# Refining a Minibinder Against the Aot Transport Protein

The target is the arginine/ornithine transport operon protein Aot from *Pseudomonas amygdali*, possibly a single domain of it.

Target sequence: MAAVEPVTTPVGGLLVFCAMPGEHVEAGQLIAEVIDPISDTVACIHALNAGLLYARSLRRMATAGMVIAHIAGTQAYRSGYLLSP

Starting binder, 86 residues: RGRRELERFAGMRSFADQRRLVRARLRSPGATAEYKAELRELVDEFGDPQAVELVRIFEGAPAGSPTVEKAALVLMQQLADVLARQ

Computed backbone of the complex, before any changes:
Amino acid sequence: MAAVEPVTTPVGGLLVFCAMPGEHVEAGQLIAEVIDPISDTVACIHALNAGLLYARSLRRMATAGMVIAHIAGTQAYRSGYLLSP
Amino acid sequence: RGRRELERFAGMRSFADQRRLVRARLRSPGATAEYKAELRELVDEFGDPQAVELVRIFEGAPAGSPTVEKAALVLMQQLADVLARQ
């Protein structure tokens, strides 16, 4: 079973995704920005581990502590081998 | 018209391209006002409650602020999702 990283936001606000669904992300890659439209402050949310970004939140207004995405780590699946007969 | 641009946005495969499209529409205060009016009309046509909330935030954000770009991006991402569900 692949390790799954639940990506969370420490703050609430507008949730702008900076990575596409199905994208392979690197450790430390920017996944999302959360902006408080009142204060104009931006929190940058990064992946902890490399993996496949296979799910992201449908809600566009995040709350503090909310899980906003899931990354499946350590799989070699997108390396293309299984999709390249 | 804004629908064709939304379809192009929805078909983009990278966030960098999506951001570039939105940034191009926000180059000046006049352009920003025009984009707000276009997206308001599109949101009204779609009737999606989350998009209605987002367009109000976009309309209220000052031109040139970090909020105006991010609100436009989030609204376009939401509208693209709504378009895909029809």

The structures here are modeled and the effects on binding are computed from them; none of it has been tested in the laboratory.

## L73R

The first candidate changes Leu73, in the binder's helix 5, to arginine. In the starting design, Leu73 packs against the target's Val16.

This candidate is predicted to bind more weakly, so the starting design remains the best design so far. Arg73 makes only slight contact with the target's Val16 and Phe17, and the binder's Phe15 and Lys70 also lose their packing on Val16. A likely reason is that a charged side chain is a poor replacement for an oily one against valine.

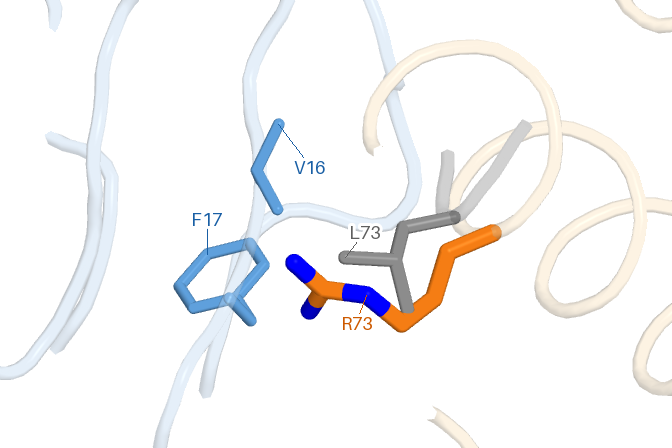
L73R in the binder, with the old side chain in gray, the new one in orange, and the target's Val16 and Phe17 in blue. Here and below, any dashes link polar atoms that lie close in one sampled model; the discussion ignores those that don't recur across predictions.

## Q77L

Gln77 sits one helical turn further along helix 5. Its side chain hydrogen-bonds to the backbone of the target's Phe17, while its own backbone hydrogen-bonds to the target's Arg60. The substitution is leucine.

Predicted binding is weaker, and the starting design stays in place. The model does not settle on a reliable placement for this candidate, so its new contacts cannot be read. Leucine's side chain cannot hydrogen-bond, which probably costs the link to Phe17.

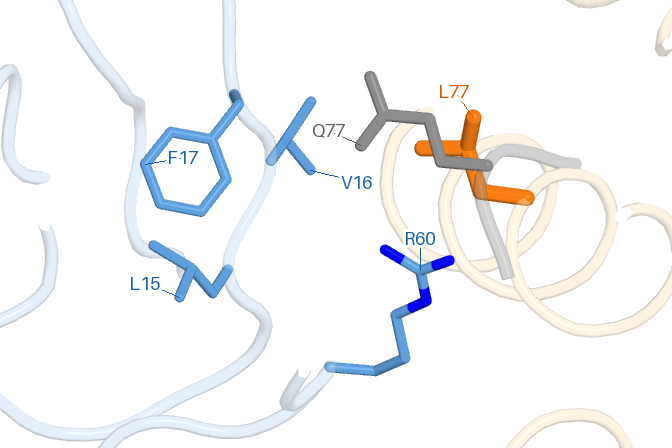
Q77L in the binder, shown with the target's Leu15, Val16, Phe17 and Arg60.

## S14Y

Ser14 lies in a loop of the binder and makes only marginal contact with the target's Met20. This candidate replaces it with tyrosine, a far larger, aromatic residue.

The model rates the candidate much less likely to bind, and the best design so far is unchanged. Again there is no dependable docked arrangement to inspect. Tyrosine's bulk may be hard to fit here, but the contacts cannot confirm that.

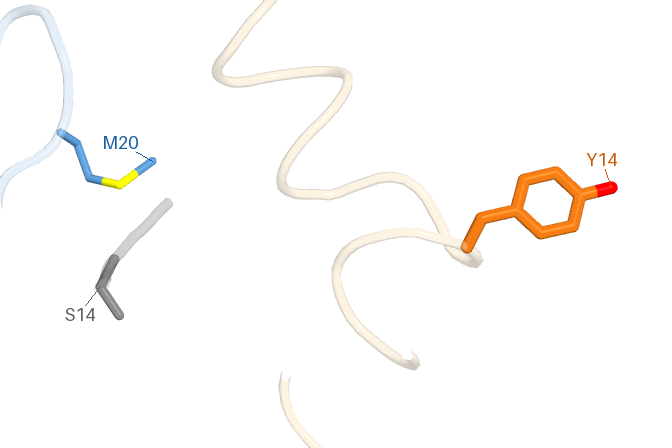
S14Y laid onto the earlier design's pose, with the target's Met20.

## I57L

Ile57, in helix 4, packs against the target's Leu14 and Met61. Leucine has the same number of atoms and is just as oily, but it branches at a different point.

Predicted binding is weaker, so isoleucine stays. With no trustworthy pose for the candidate, the contacts do not explain the result; since size and oiliness hardly change, side-chain shape is the likeliest cause.

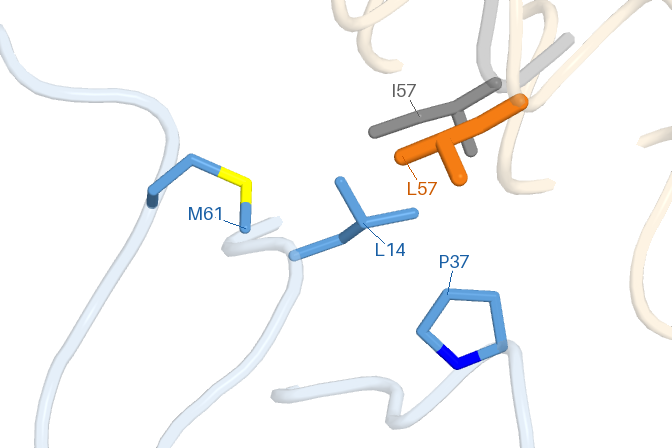
I57L in the binder, shown with the target's Leu14, Pro37 and Met61.

## D81W

Asp81, near the end of the binder's helix 5, forms a salt bridge with the target's Arg60. Tryptophan gives up that charge for a large aromatic surface.

By the model, binding is about as likely as before, and the substitution is not carried forward. Trp81 now packs on the target's Leu58. This new oily contact may roughly offset the lost salt bridge.

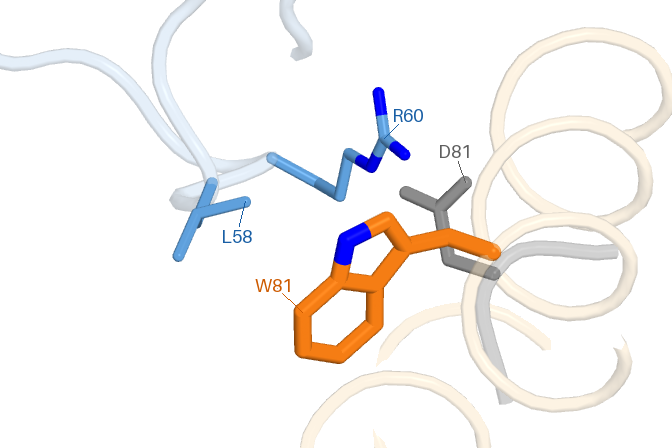
D81W in the binder, shown with the target's Leu58 and Arg60.

## D81S

The next candidate tries serine at the same position, again starting from Asp81 and its salt bridge to the target's Arg60. Serine is small and polar but uncharged.

Predicted binding is essentially level with the best design so far, which keeps its aspartate. Ser81 hydrogen-bonds to Arg60, so a polar link survives without the charge. The salt bridge itself seems to contribute little that cannot be replaced.

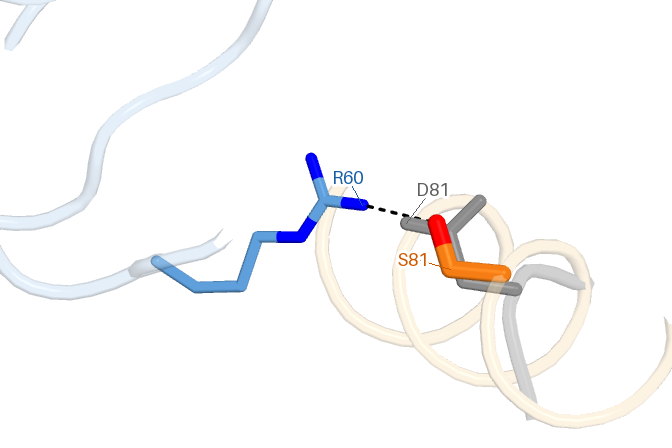
D81S in the binder, shown with the target's Arg60.

## V74T

Val74 is in helix 5, where it only grazes the target's Leu14, Leu15 and Val16. Threonine is close to valine in size and shape but carries a hydroxyl group.

This candidate is predicted to bind much more tightly and becomes the best design so far. Thr74 packs on Leu14 and Val16, and its side chain hydrogen-bonds to the backbone of Leu15; it also hydrogen-bonds to the target's Arg60. Some contacts made by the binder's Phe15, Gln77 and Gln78 disappear. The gain plausibly comes from adding a polar group while keeping a compact side chain.

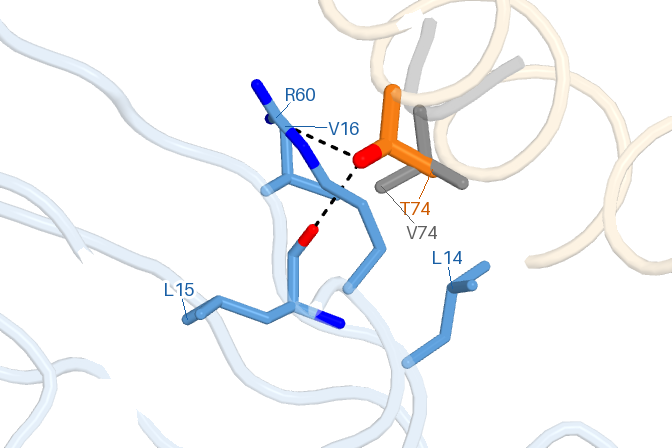
V74T in the binder, shown with the target's Leu14, Leu15, Val16 and Arg60.

## Q50E

With Thr74 in place, the binder's Gln50, in helix 4, hydrogen-bonds through its side chain to the backbone of the target's Leu58 and Arg60, and packs on Arg59 and Arg60. Glutamate is nearly the same size but negatively charged.

Predicted binding is weaker, and Gln50 is kept. Glu50 makes only faint contact with Leu58 and Arg59. The loss of the hydrogen bonds to the backbone is the probable cause, and the nearby arginines do not appear to make up for it.

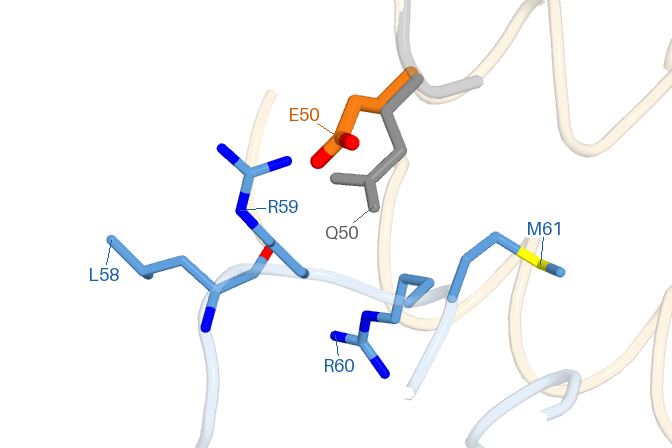
Q50E in the binder, shown with the target's Leu58, Arg59, Arg60 and Met61.

## L73Q

This candidate returns to Leu73, which packs on the target's Val16, and substitutes glutamine: polar, like the earlier arginine, but uncharged.

The model makes it much less likely to bind, so leucine remains. No pose is reliable enough to show what Gln73 touches. Because an uncharged polar residue also fails to help, the position probably needs an oily side chain rather than merely a neutral one.

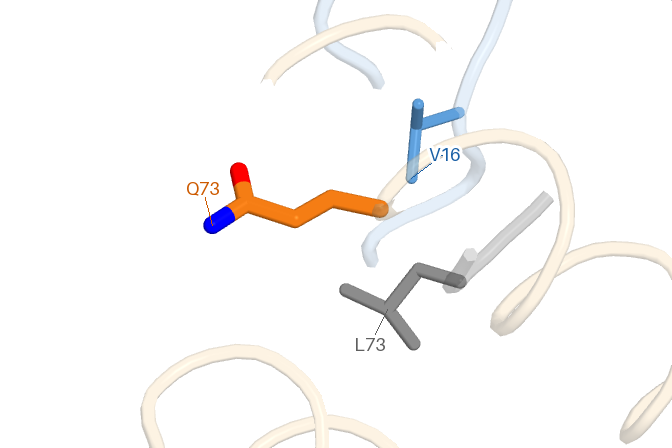
L73Q laid onto the earlier design's pose, with the target's Val16.

## K70R

Lys70, in helix 5, forms a salt bridge with the target's Glu33 and packs on Val16, Ile35 and Val42. Arginine keeps the positive charge on a larger head group.

Predicted binding is stronger, and Arg70 joins Thr74 in the best design so far. Arg70 makes the same listed contacts as the lysine did, so they do not explain the gain. Arginine's larger charged group may simply suit this mix of acidic and oily neighbors better.

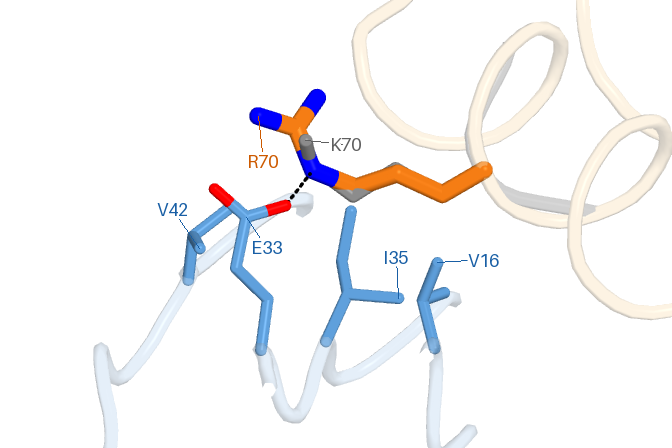
K70R in the binder, shown with the target's Val16, Glu33, Ile35 and Val42.

## F15L

Phe15, in helix 2, packs on the target's Phe17 and Cys18. Leucine is also oily, but smaller and not aromatic.

The candidate is predicted to bind much more weakly, and phenylalanine stays. Leu15 shifts to Cys18, Ala19 and Met20, leaving Phe17. The binder's Arg19 gains a salt bridge with Glu33, yet packing by Gln18, Ile57 and Thr74 is lost. The smaller side chain probably fills this area less well.

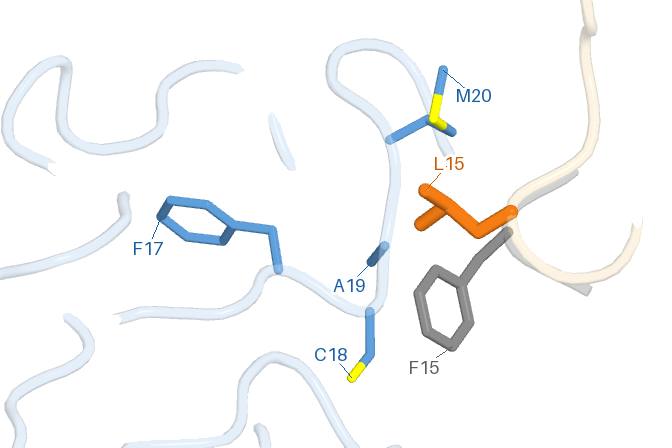
F15L in the binder, shown with the target's Phe17, Cys18, Ala19 and Met20.

## P66N

Pro66, in helix 5, packs on the target's Asp40. Asparagine replaces its closed ring with a flexible polar side chain.

By the model, this candidate is more likely to bind, and Asn66 is carried forward alongside Thr74 and Arg70. Both the backbone and the side chain of Asn66 hydrogen-bond to Asp40, and the residue packs on Asp40 and Val42. The neighboring Thr67 also gains a backbone hydrogen bond to Asp40. These added polar links are the likely source of the improvement.

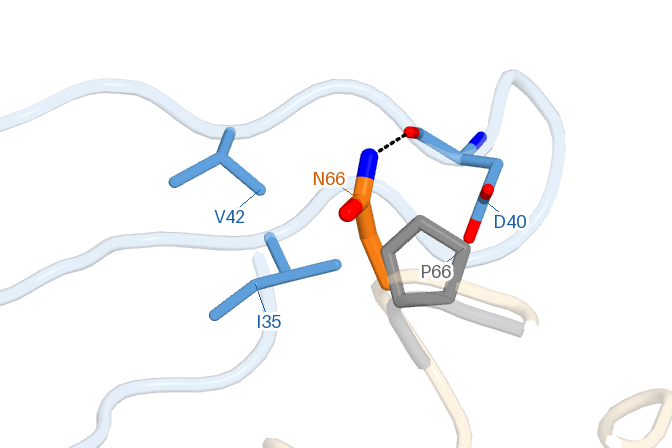
P66N in the binder, shown with the target's Ile35, Asp40 and Val42.

## T67N

Next to Asn66, the binder's Thr67 packs on the target's Pro37 and hydrogen-bonds to Asp40 through its backbone, with a further hydrogen bond to the same residue. This candidate places a second asparagine here.

Predicted binding is much weaker, so threonine stays. Asn67 packs on Ile35 and Asp40 but loses both hydrogen bonds and the contact with Pro37. Asn66 loses its side-chain hydrogen bond to Asp40 as well. The larger amide seems to disturb an arrangement that compact threonine fits.

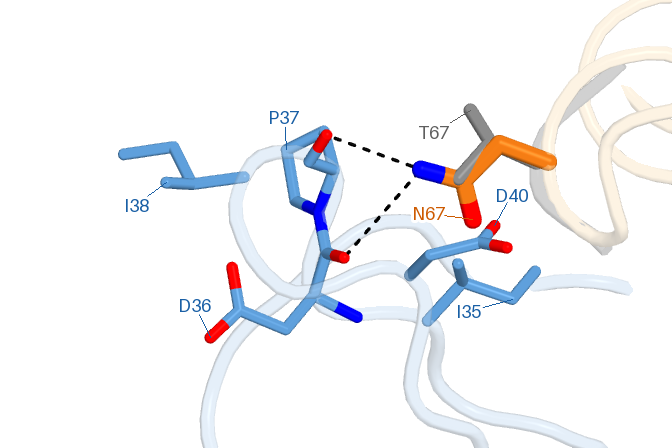
T67N in the binder, shown with the target's Ile35, Asp36, Pro37, Ile38 and Asp40.

## Q50K

At Gln50, whose side chain hydrogen-bonds to the backbone of the target's Leu58 and Arg60 and which packs on Arg59 and Arg60, the substitution is now lysine.

The candidate is predicted to bind more weakly, and Gln50 is retained. Lys50 keeps only the hydrogen bond to the backbone of Leu58. A positive charge beside two arginines is probably unwelcome, and, as with glutamate, part of glutamine's hydrogen bonding is gone.

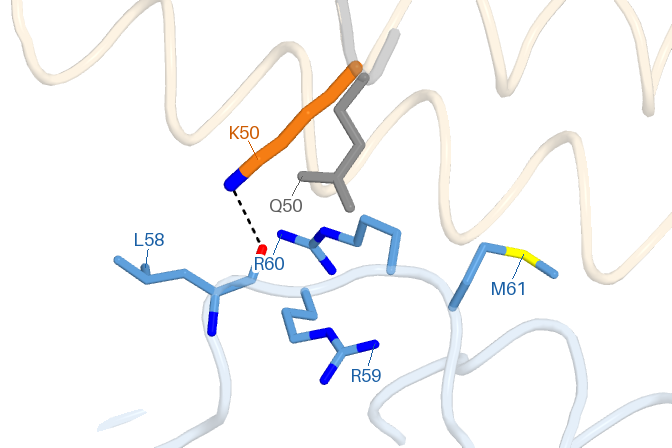
Q50K in the binder, shown with the target's Leu58, Arg59, Arg60 and Met61.

## Q78E

Gln78, in helix 5, has only light contact with the target's Leu58 and Arg60. Glutamate adds a negative charge facing that arginine.

Predicted binding hardly moves, and glutamine stays. Glu78 does form a salt bridge with Arg60 and packs on it, but Thr74 loses its own hydrogen bond to Arg60. One link may be traded for another.

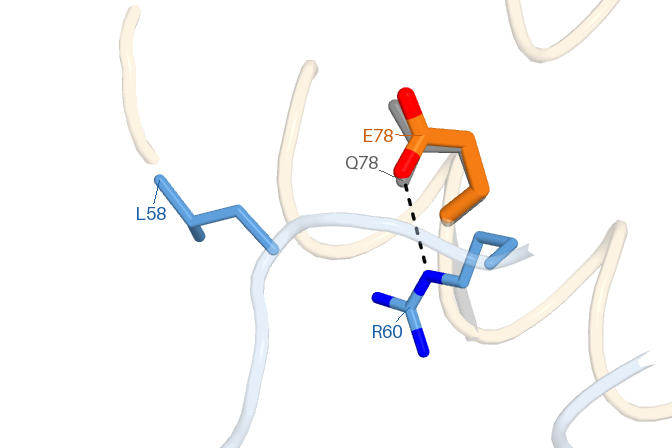
Q78E in the binder, shown with the target's Leu58 and Arg60.

## Q78Y

Tyrosine is tried at the same lightly engaged position, offering an aromatic ring to the target's Leu58 and Arg60.

The prediction is again about even, so Gln78 remains. Tyr78 packs on Arg60, and the binder's Asp81 gains a salt bridge with the target's Arg56. The contacts do not explain why these additions bring no predicted benefit.

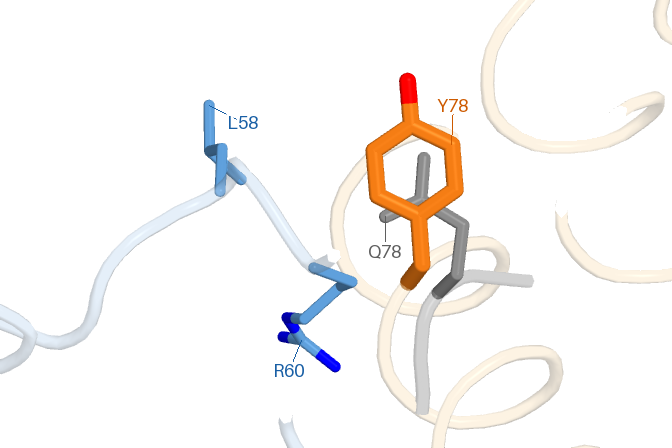
Q78Y in the binder, shown with the target's Leu58 and Arg60.

## Q77K

In the best design so far, the side chain of Gln77 hydrogen-bonds to the backbone of the target's Phe17; the residue also packs on Phe17 and hydrogen-bonds to Arg60. Lysine is long and positively charged.

Predicted binding is much weaker, and glutamine is kept. Lys77 has only glancing contact with Phe17, Met20 and Arg60. Repulsion between its charge and Arg60 may contribute, along with the lost hydrogen bonds.

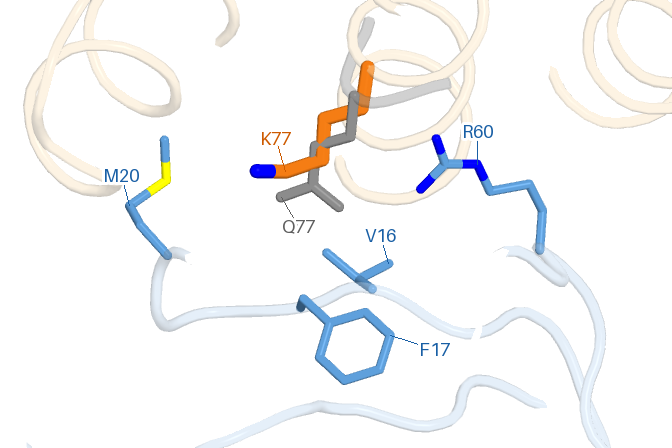
Q77K in the binder, shown with the target's Val16, Phe17, Met20 and Arg60.

## Q77H

Histidine is the next substitution for Gln77, replacing the same contacts with Phe17 and Arg60 by a polar ring.

This candidate is also much less likely to bind, by the model, and Gln77 stays. The backbone of His77 hydrogen-bonds to Arg60, but the side-chain link to the backbone of Phe17 is gone. That loss is a plausible cause, even though Phe15 gains packing on Ala19 and Met20.

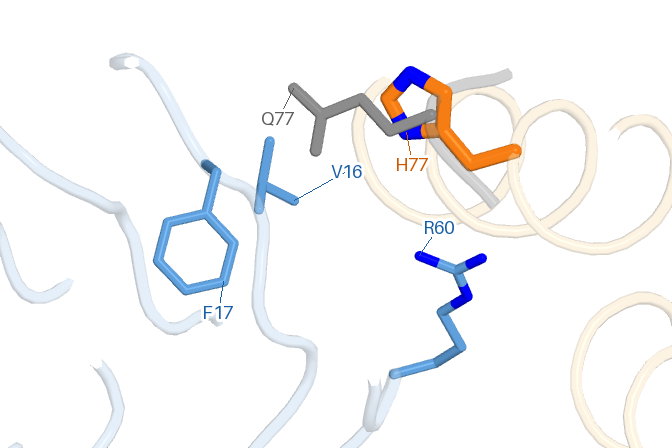
Q77H in the binder, shown with the target's Val16, Phe17 and Arg60.

## A71Q

Ala71, in helix 5, barely reaches the target's Leu14. Glutamine is longer and polar.

Predicted binding is about the same, so alanine remains. Gln71 only skims Leu14 and Pro37. Elsewhere, Phe15, Leu54 and Ile57 gain packing while Gln50 and Asn66 lose some, a mixed exchange consistent with little overall change.

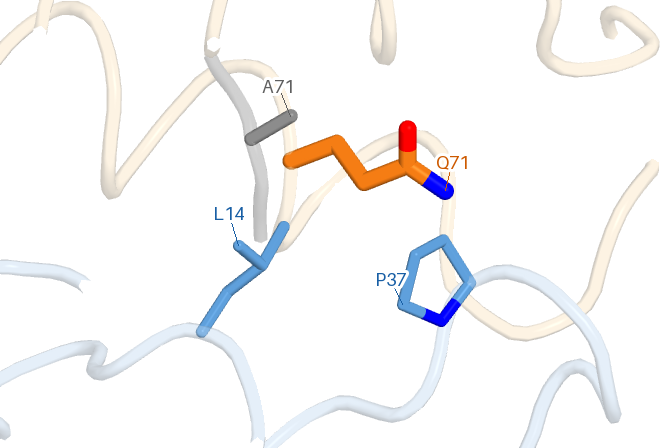
A71Q in the binder, shown with the target's Leu14 and Pro37.

## The final design

The best design overall combines V74T, K70R and P66N, and is predicted to bind much more tightly than the starting design.

Final binder: RGRRELERFAGMRSFADQRRLVRARLRSPGATAEYKAELRELVDEFGDPQAVELVRIFEGAPAGSNTVERAALTLMQQLADVLARQ

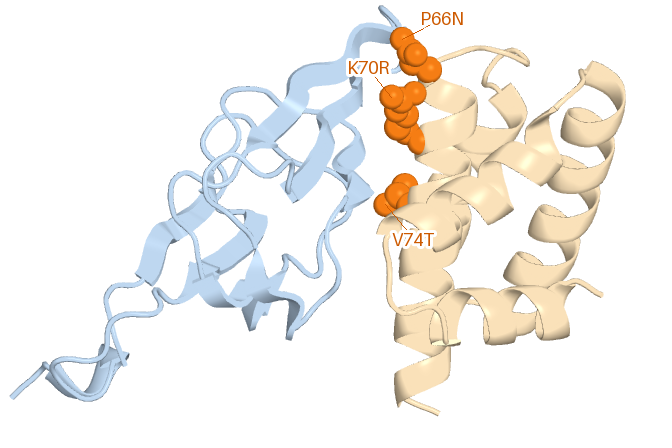
The whole final complex, with the target in pale blue, the binder in pale orange, and the side chains of Asn66, Arg70 and Thr74 as orange spheres.

## What this target wants from a binder

The predictions favor an oily core facing the target's strand from Leu14 to Phe17 and the loop just after it. Leucine at binder position 73 outperforms both polar replacements, aromatic phenylalanine at 15 outperforms leucine, and isoleucine at 57 outperforms leucine, though the reason there is unclear.

Around that core, polar side chains do best when they match the target precisely. Glutamine is favored at 50 and 77, where it reaches the target's backbone; charged replacements at 50, and leucine, lysine or histidine at 77, all look worse. Compact threonine is favored at 74 and 67, and asparagine at 66, beside the target's Asp40. A positive charge at 70 faces Glu33, with arginine preferred over lysine.

Positions 71, 78 and 81 appear tolerant: new contacts there, even a salt bridge to Arg60, bring no clear predicted gain. The predictions advise against polar groups at 73, tyrosine at 14, and giving up hydrogen bonds to the target's backbone for the sake of added charge.